Q: The target's only tryptophan lies in a strand at the site this nanobody covers. The target is a transposase IS111A/IS1328/IS1533 N-terminal domain-containing protein from a termite gut metagenome, possibly just one domain of it.

Target sequence: MKKIIMGMDVSKQSVDVCVIFGDDILLEKQISNTISCIESFLQSFLKKHSFSVSDVLVCAEYTGKYTYPLCPSCRKVGVDLWLEPLRY

Starting nanobody: QVKLEESGGGLVQAGGSLRLSCAASGRTISGYIMGWFRQTPGKERELVAAISGFGGYPHYADSVKGRFTISRDNAKSTVYLQMNSLKPEDTAVYYCAAFKFSRFKVYWGPGTQVTVSS

Folding the sequences together gives this model.
């Protein structure tokens, strides 16, 4: 079902995105860490590559408040989000 | 560099079970997300299960939830996929993968065939 794995490395002001499709890296991009920018990236990606929301799993490490924009962005677009718990 | 090698594939009747193993060498897999993907001819690889690097937190495809279990043994640098209640639809080449969010480098094994007959 999930054909697209999007790794997202979240920082205070930016998100580094790596998209894995098949056995290859399809895309690497840096975007702003805001709800609107993440949402626009996801919608544009799905449209450009003709994938459905069900094809995509977004993966990120939980980093507290800096991960706050990611969950609502994924929920609004309808892509599944897998957050790795924060290490201590 | 991480090198991955799968084992445990084979032919099994529907309703049966198999356990896949993925041995890693080169670097420790602590901190890597480990995953199992599968691919049938003419289709793209799809995620079956993944397990986080630190907490052992799993994620499963909906089609395998309740039937498959992913686990890891960091001391042995090995990840496992226990496959129960196998169906013909589970027939595929199964690939082990290792990756980290911060490095965007994916390591793949050569794959192991799983064939489920009716």
């Amino acid at each position: 079902m999930k054909k697209i794995i999007m790794g997202m490395d979240v920082s205070k002001q930016s998100v580094d995105v790596c998209v894995i499709f098949g056995d290859d890296i399809l895309l690497e991009k840096q975007i702003s860490n805001t709800i609107s920018c993440i949402e626009s990236f996801l919608q544009s990606f799905l449209k450009k590559h003709s994938f459905s929301v069900s094809d995509v799993l977004v993966c990120a490490e939980y980093t507290g408040k800096y991960t706050y924009p990611l969950c609502p962005s994924c929920r609004k677009v309808g892509v599944d989000l897998w957050l790795e718990p924060l290490r201590y | 560099q991480v090198k991955l090698e799968e084992s445990g594939g084979g032919l099994v009747q529907a309703g049966g079970s198999l356990r896949l193993s993925c041995a890693a060498s080169g670097r420790t897999i602590s901190g890597y997300i480990m995953g199992w993907f599968r691919q049938t001819p003419g289709k793209e690889r799809e995620l079956v299960a993944a397990i986080s690097g630190f907490g052992g937190y799993p994620h499963y495809a909906d089609s395998v939830k309740g039937r498959f279990t992913i686990s890891r043994d960091n001391a042995k640098s090995t990840v496992y996929l226990q496959m129960n209640s196998l169906k013909p639809e589970d027939t595929a080449v199964y690939y082990c993968a290792a990756f980290k969010f911060s490095r965007f480098k994916v390591y793949w094994g050569p794959g192991t065939q799983v064939t489920v007959s009716s």

With each chain numbered sequentially, not by an antibody scheme, how do the two meet?

A: Every structure and outcome here is a computed prediction, with no assay behind it. The binder's I33, A50, Y57 and H59 gather around that tryptophan, W82, while the CDR2 backbone hydrogen-bonds to target E84. CDR3 lays F101, F104 and V106 across the target's strands, and framework L47 makes a backbone hydrogen bond with target K2.

Q: Does binding survive S102R+V106F intact?

A: Yes, and it is predicted to improve, so this mutant becomes the current lead. In CDR3, R102 only grazes target D9, as the serine does, and F106 takes over the valine's contact with target I20. The larger ring may cover that hydrophobic side chain better, but this pair alone cannot assign the credit.

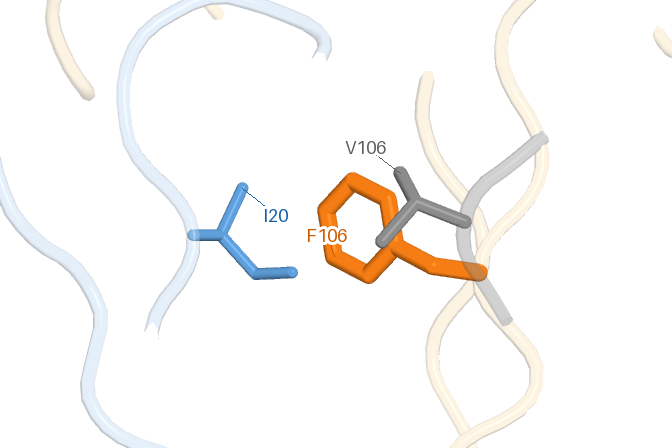
V106F beside target I20, with the old side chain in gray, the new one in orange and the target in blue. The close-ups each come from a single predicted structure, whose polar contacts are dashed; some don't hold up in repeat predictions, and the text doesn't count them.

Q: What happens to binding in the S52M mutant?

A: It is predicted to fall sharply. S52 in CDR2 sits against target W82 and E84, and with methionine there the binder has no reliable placement. The space probably suits only a short side chain.

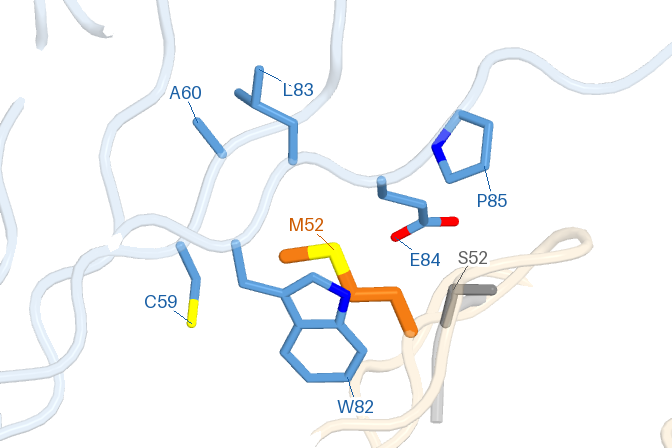
S52M with target W82, L83, E84 and P85.

Q: How should G31T+G53A+Y57L rank against the current lead?

A: Above it in predicted binding, and all three mutations carry forward. Position 31 in CDR1 has no lasting target contact either way. In CDR2, A53 keeps the backbone hydrogen bond to target E84, while binder L57 retains the tyrosine's contact with target P85 but not W82. Alanine may stiffen the loop, though the contacts neither explain the gain nor single out a mutation.

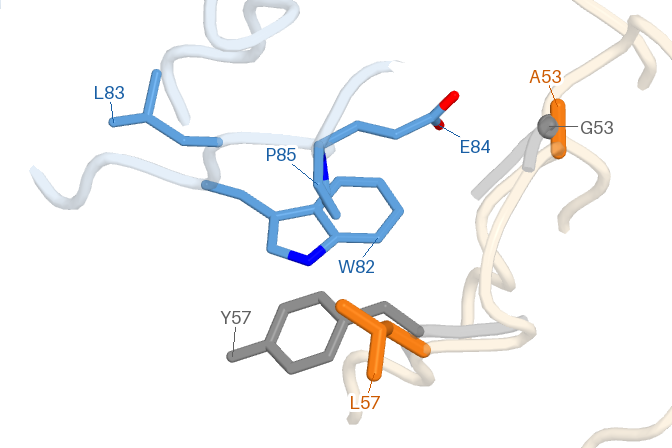
Y57L and G53A with target W82, L83, E84 and P85.

Q: Does S52D+F54I+F106L strengthen binding?

A: No, modelled binding gets much weaker. I54 and L106 keep their respective target partners, R87 and I20, and binder L57 gains contact with W82. D52, however, puts a negative charge beside target E84. Repulsion is a plausible cause, although losing two aromatic rings could also matter.

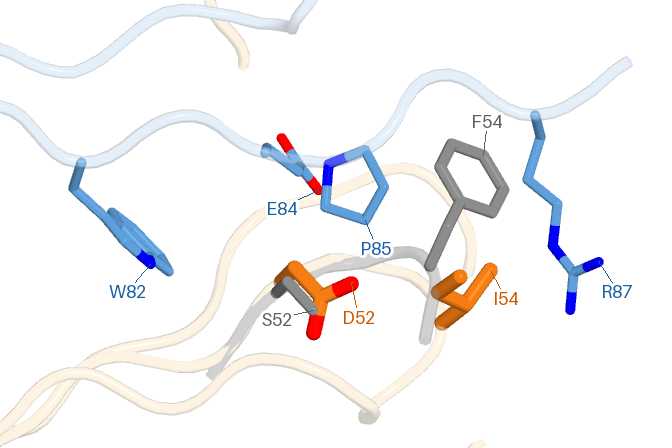
S52D and F54I with target W82, E84, P85 and R87.

Q: Would F54S+F106V count as affinity-maturing?

A: No, it severely erodes predicted affinity. F54 in CDR2 rests against target R87, whereas serine merely brushes E84. V106 still meets target I20, but binder I33 loses touch with E84. An aromatic ring against arginine is often favorable, so its removal may be part of the cost.

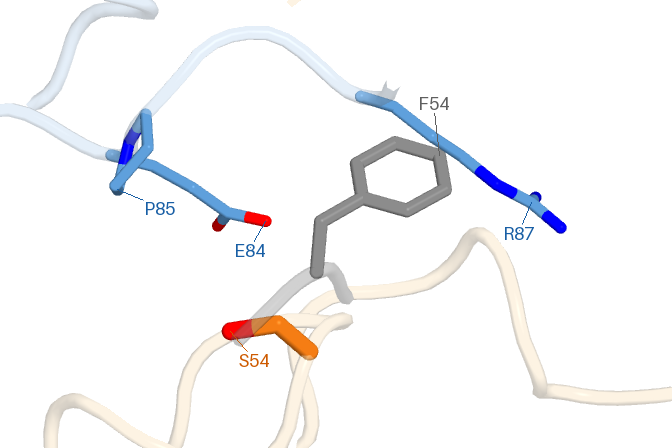
F54S with target E84, P85 and R87.

Q: Would you keep A53G+F101Y or drop it?

A: Drop it, since computed binding suffers badly. G53 preserves the backbone bond to target E84. F101 in CDR3 lies on target G7, C59, A60 and E61; tyrosine gives up C59 and adds hydrogen bonds to E84 and the E61 backbone. Those bonds may not repay the cost of stripping water from a hydroxyl, and glycine may also loosen CDR2.

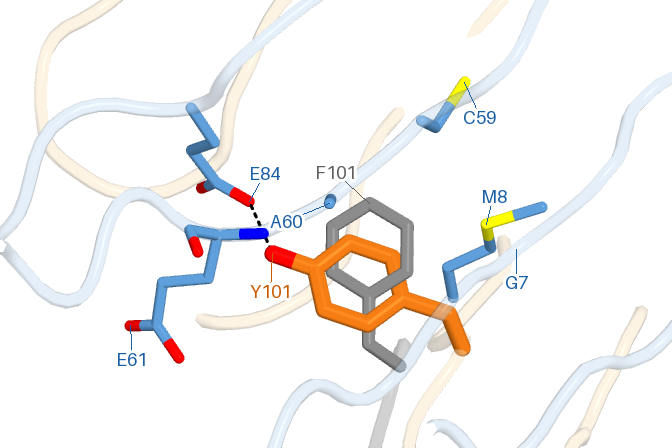
F101Y with target G7, C59, A60, E61 and E84.

Q: Does binding come through S52Y intact?

A: No, it is expected to weaken greatly. The serine's fit against target W82 and E84 gives way to a complex with no dependable arrangement. As with methionine, crowding is the likely reason.

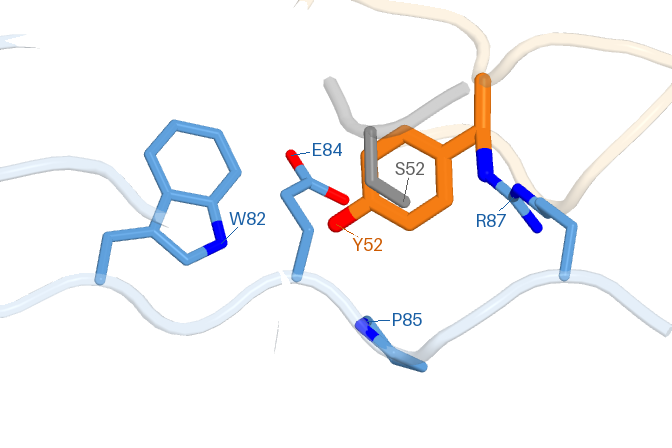
S52Y with target W82, E84, P85 and R87.

Q: What happens to binding with F106V alone?

A: It goes down in the prediction. Both side chains touch target I20, so the difference presumably lies in how fully they cover it. This reversal isolates position 106 and supports keeping phenylalanine there.

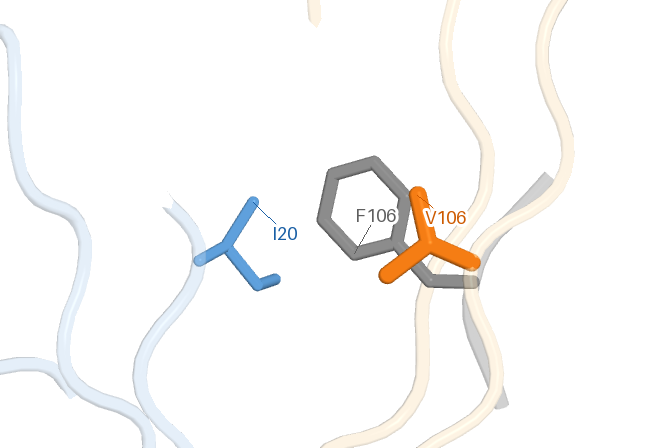
F106V beside target I20.

Q: Where does I33V+F106V rank against the current lead?

A: About level in modelled binding, so the lead stands. In CDR1, V33 keeps the isoleucine's contact with target W82 but not E84. V106 stays on target I20, and binder L57 picks up W82. Since F106V alone is unfavorable, I33V may be offsetting it.

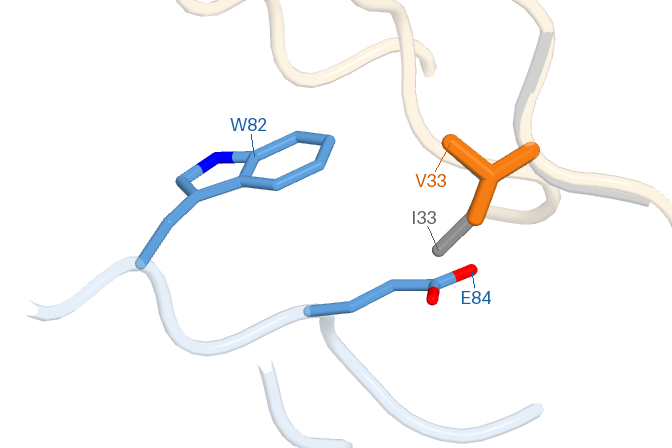
I33V, in the double mutant, with target W82 and E84.

Q: Does I33V by itself strengthen binding?

A: Yes, predicted binding strengthens, and this becomes the current lead. Here V33 touches both target W82 and E84, as isoleucine does, and F99 in CDR3 gains contact with target I20. A slightly smaller hydrophobic side chain may let the binder settle more comfortably against the tryptophan.

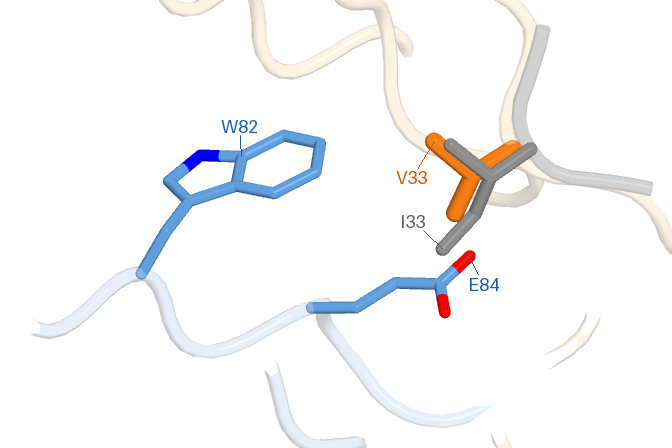
I33V with target W82 and E84.

Q: Would F104S be an affinity-maturing change?

A: No, computed affinity declines. F104 in CDR3 spans two target strands, touching G7, M8 and D9 on one and D16, V17 and C18 on the other. Serine retains only C18, and its new hydrogen bond to target E28 apparently cannot replace that coverage.

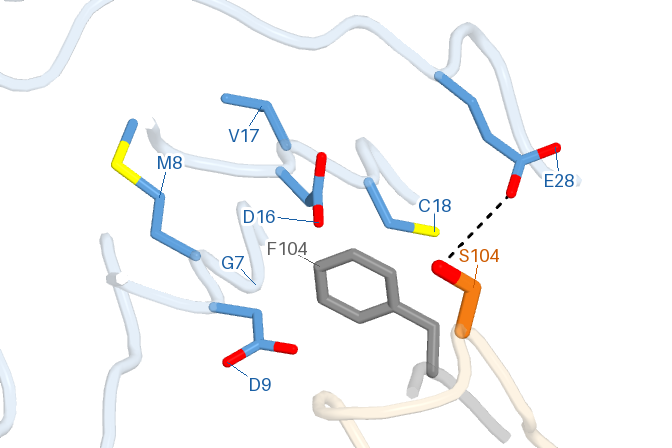
F104S with target G7, M8, D9, D16, V17, C18 and E28.

Q: Is F104P one to keep or to drop?

A: One to drop, with a large predicted loss of binding. Proline also holds only target C18. Binder F101 gains target W82, but V33, E44 and F99 lose their respective contacts with target E84, K3 and I20. Beyond removing the aromatic ring, proline's constrained backbone may distort CDR3 and shift the binder.

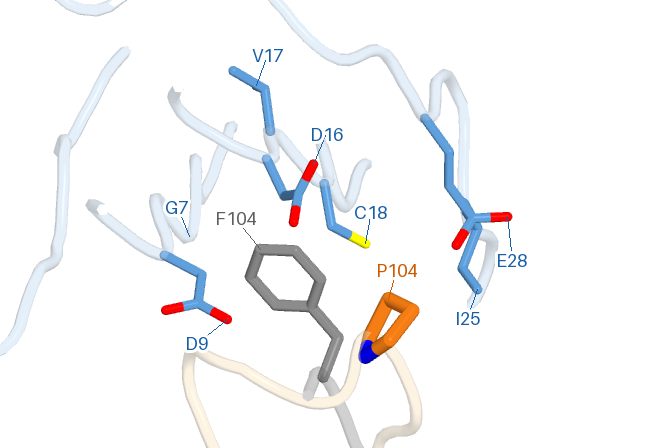
F104P with target G7, D9, D16, V17, C18, I25 and E28.

Q: Does binding survive A53N+F54D+R103N intact?

A: No, it is modelled as far weaker, and the mutant has no convincing docked position. In the lead, A53 and R103 make backbone hydrogen bonds to target E84 and D9, and F54 lies against L86 and R87. Replacing that ring with an acid near E84 could be harmful, but the three effects cannot be separated.

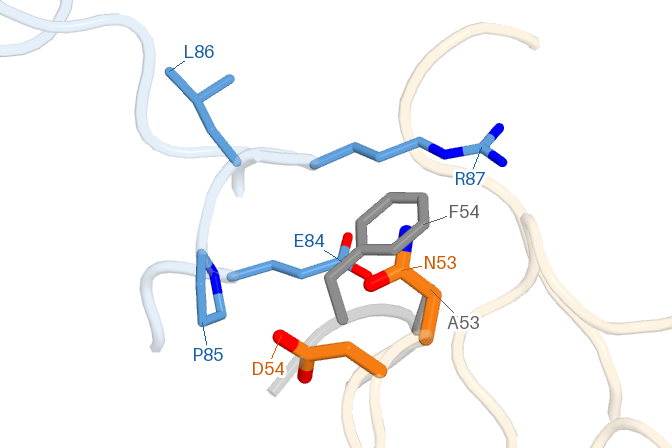
F54D and A53N, with the mutant laid onto the earlier design's pose, near target E84, P85, L86 and R87.

Q: What becomes of binding in S52M+F99L?

A: It is expected to drop steeply. The lead has S52 against target W82 and E84 and F99 against I20, while the mutant cannot be placed with confidence. S52M alone does similar damage in an earlier lead, so this says little about F99L.

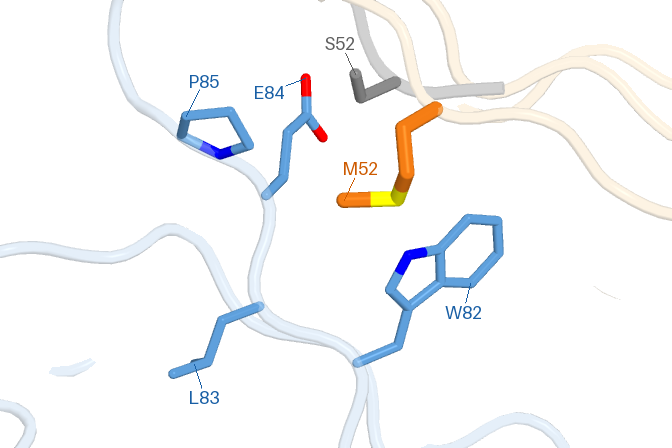
S52M with target W82, L83, E84 and P85.

Q: How does F54G+R103L+F104I rank against the current lead?

A: Far below it in predicted binding. G54 gives up target L86 and R87 and hardly reaches E84, while L103 loses the backbone bond to target D9. I104 leaves the phenylalanine's site and only skims target I25 and E28. Binder E44 also parts from target K3. With both loops losing contacts, no single mutation takes the blame.

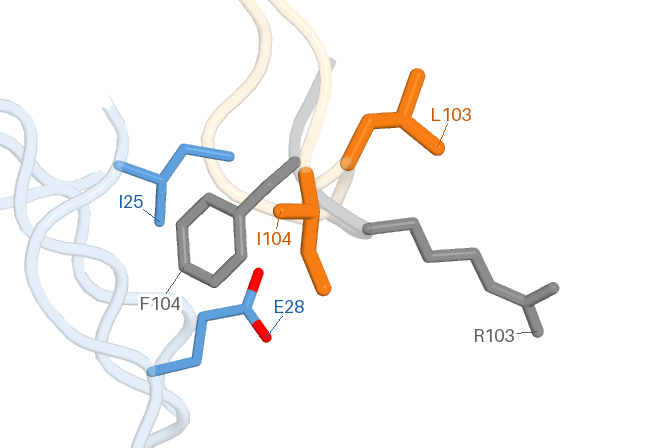
F104I and R103L, with the old binder laid onto the new pose, near target I25 and E28.

Q: Does F104V make binding stronger?

A: No, it is computed to be weaker. Valine keeps only target C18 of the ring's partners, and binder V33, E44 and F99 lose target E84, K3 and I20. Hydrophobicity alone seems insufficient when the side chain cannot reach across both strands.

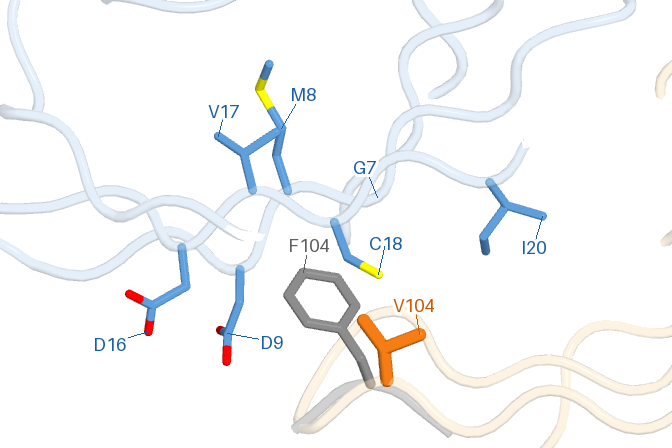
F104V with target G7, M8, D9, D16, V17, C18 and I20.

Q: Would P58T count as affinity-maturing?

A: Yes, predicted affinity rises, and the mutant becomes the current lead. Proline and threonine at this CDR2 position both make only glancing contact with target W82. Meanwhile binder L47 loses target I5, binder L57 loses target P85, and binder H59 loses target L57. The contacts do not explain the gain; a less constrained backbone is one possibility.

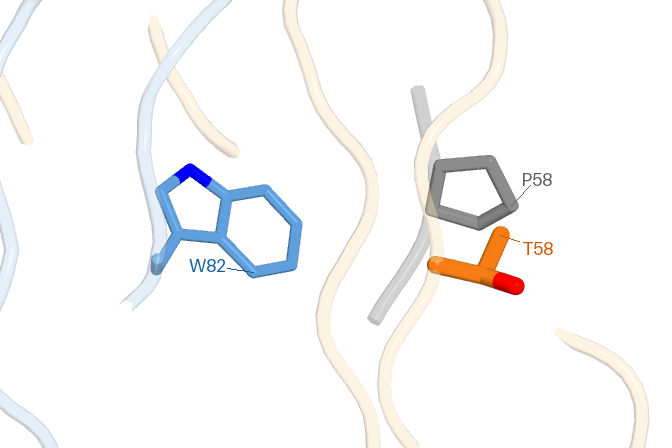
P58T beside target W82.

Q: Would you keep or drop A53P+F54L+F101G?

A: Drop it, as modelled binding suffers heavily and no trustworthy pose emerges. Proline lacks the backbone NH that A53 may use to bond with target E84. Leucine replaces the ring on target L86 and R87, and glycine removes the side chain on target C59. Any of these could contribute.

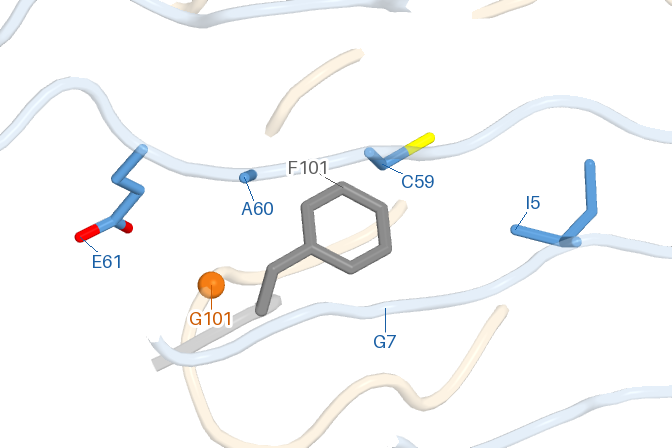
F101G with target I5, G7, C59, A60 and E61.

Q: Does binding survive F104Q intact?

A: Yes, it is predicted to stay about the same, and the lead keeps F104. Glutamine touches target G7 and D9 and hydrogen-bonds to the backbones of G7 and D16, so it still bridges both strands. Elsewhere, binder F54 gains a backbone bond to target E84, K100 a salt bridge with target E61, and F101 contact with target G7, while F106 loses target I25. The new interactions plausibly make up for the missing ring.

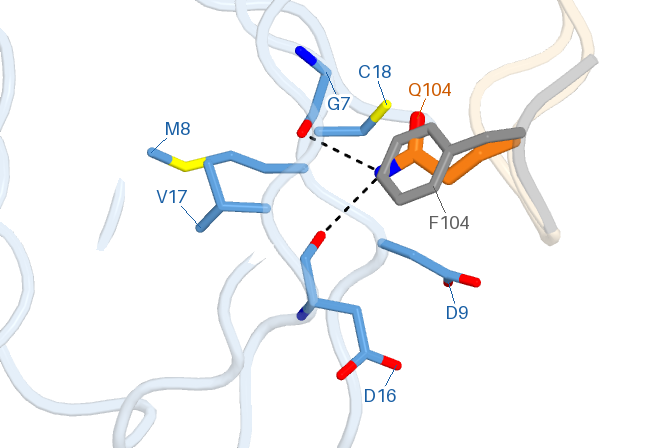
F104Q with target G7, M8, D9, D16, V17 and C18.

Q: Which design comes out best overall?

A: The one carrying G31T+I33V+G53A+Y57L+P58T+S102R+V106F. It is predicted to bind far better than the starting nanobody, with a confidently modelled interface.

Its sequence: QVKLEESGGGLVQAGGSLRLSCAASGRTISTYVMGWFRQTPGKERELVAAISAFGGLTHYADSVKGRFTISRDNAKSTVYLQMNSLKPEDTAVYYCAAFKFRRFKFYWGPGTQVTVSS

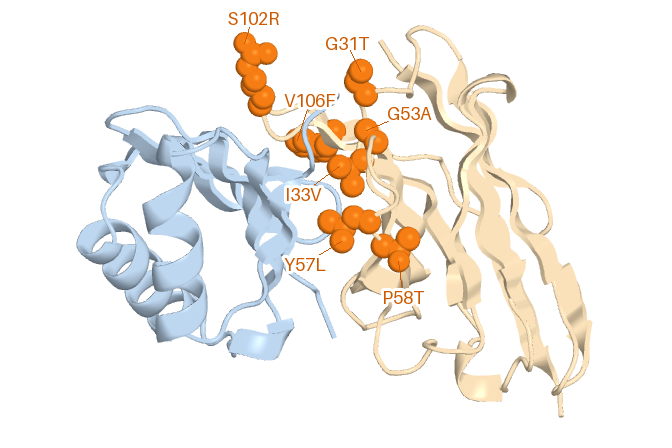
The whole final complex, with the target in pale blue, the binder in pale orange and the side chains that differ from the start as orange spheres.

Q: So what does this target want from a binder?

A: Around target W82 and E84, the predictions favor compact binder residues: valine over isoleucine at 33, serine at 52, and a backbone at 53 that can hydrogen-bond to E84. Threonine is preferred to proline at 58, for reasons that remain unclear. The framework supports the interface through F37 on target I5, an E44 salt bridge to target K3 and the L47 backbone bond to target K2, though no mutant alters these positions.

Across the target's strands, they favor reach. Phenylalanine does better than valine at binder 106, over target I20. Position 104 should span from target G7 to D16, with either a phenylalanine ring or glutamine's hydrogen bonds. Binder F54 on target L86 and R87, and F101 on target C59, look worth keeping, although they are only ever replaced alongside other mutations.

The predictions argue against bulky side chains at 52 and against serine, valine or proline at 104. Less certainly, they also disfavor acidic residues near target E84.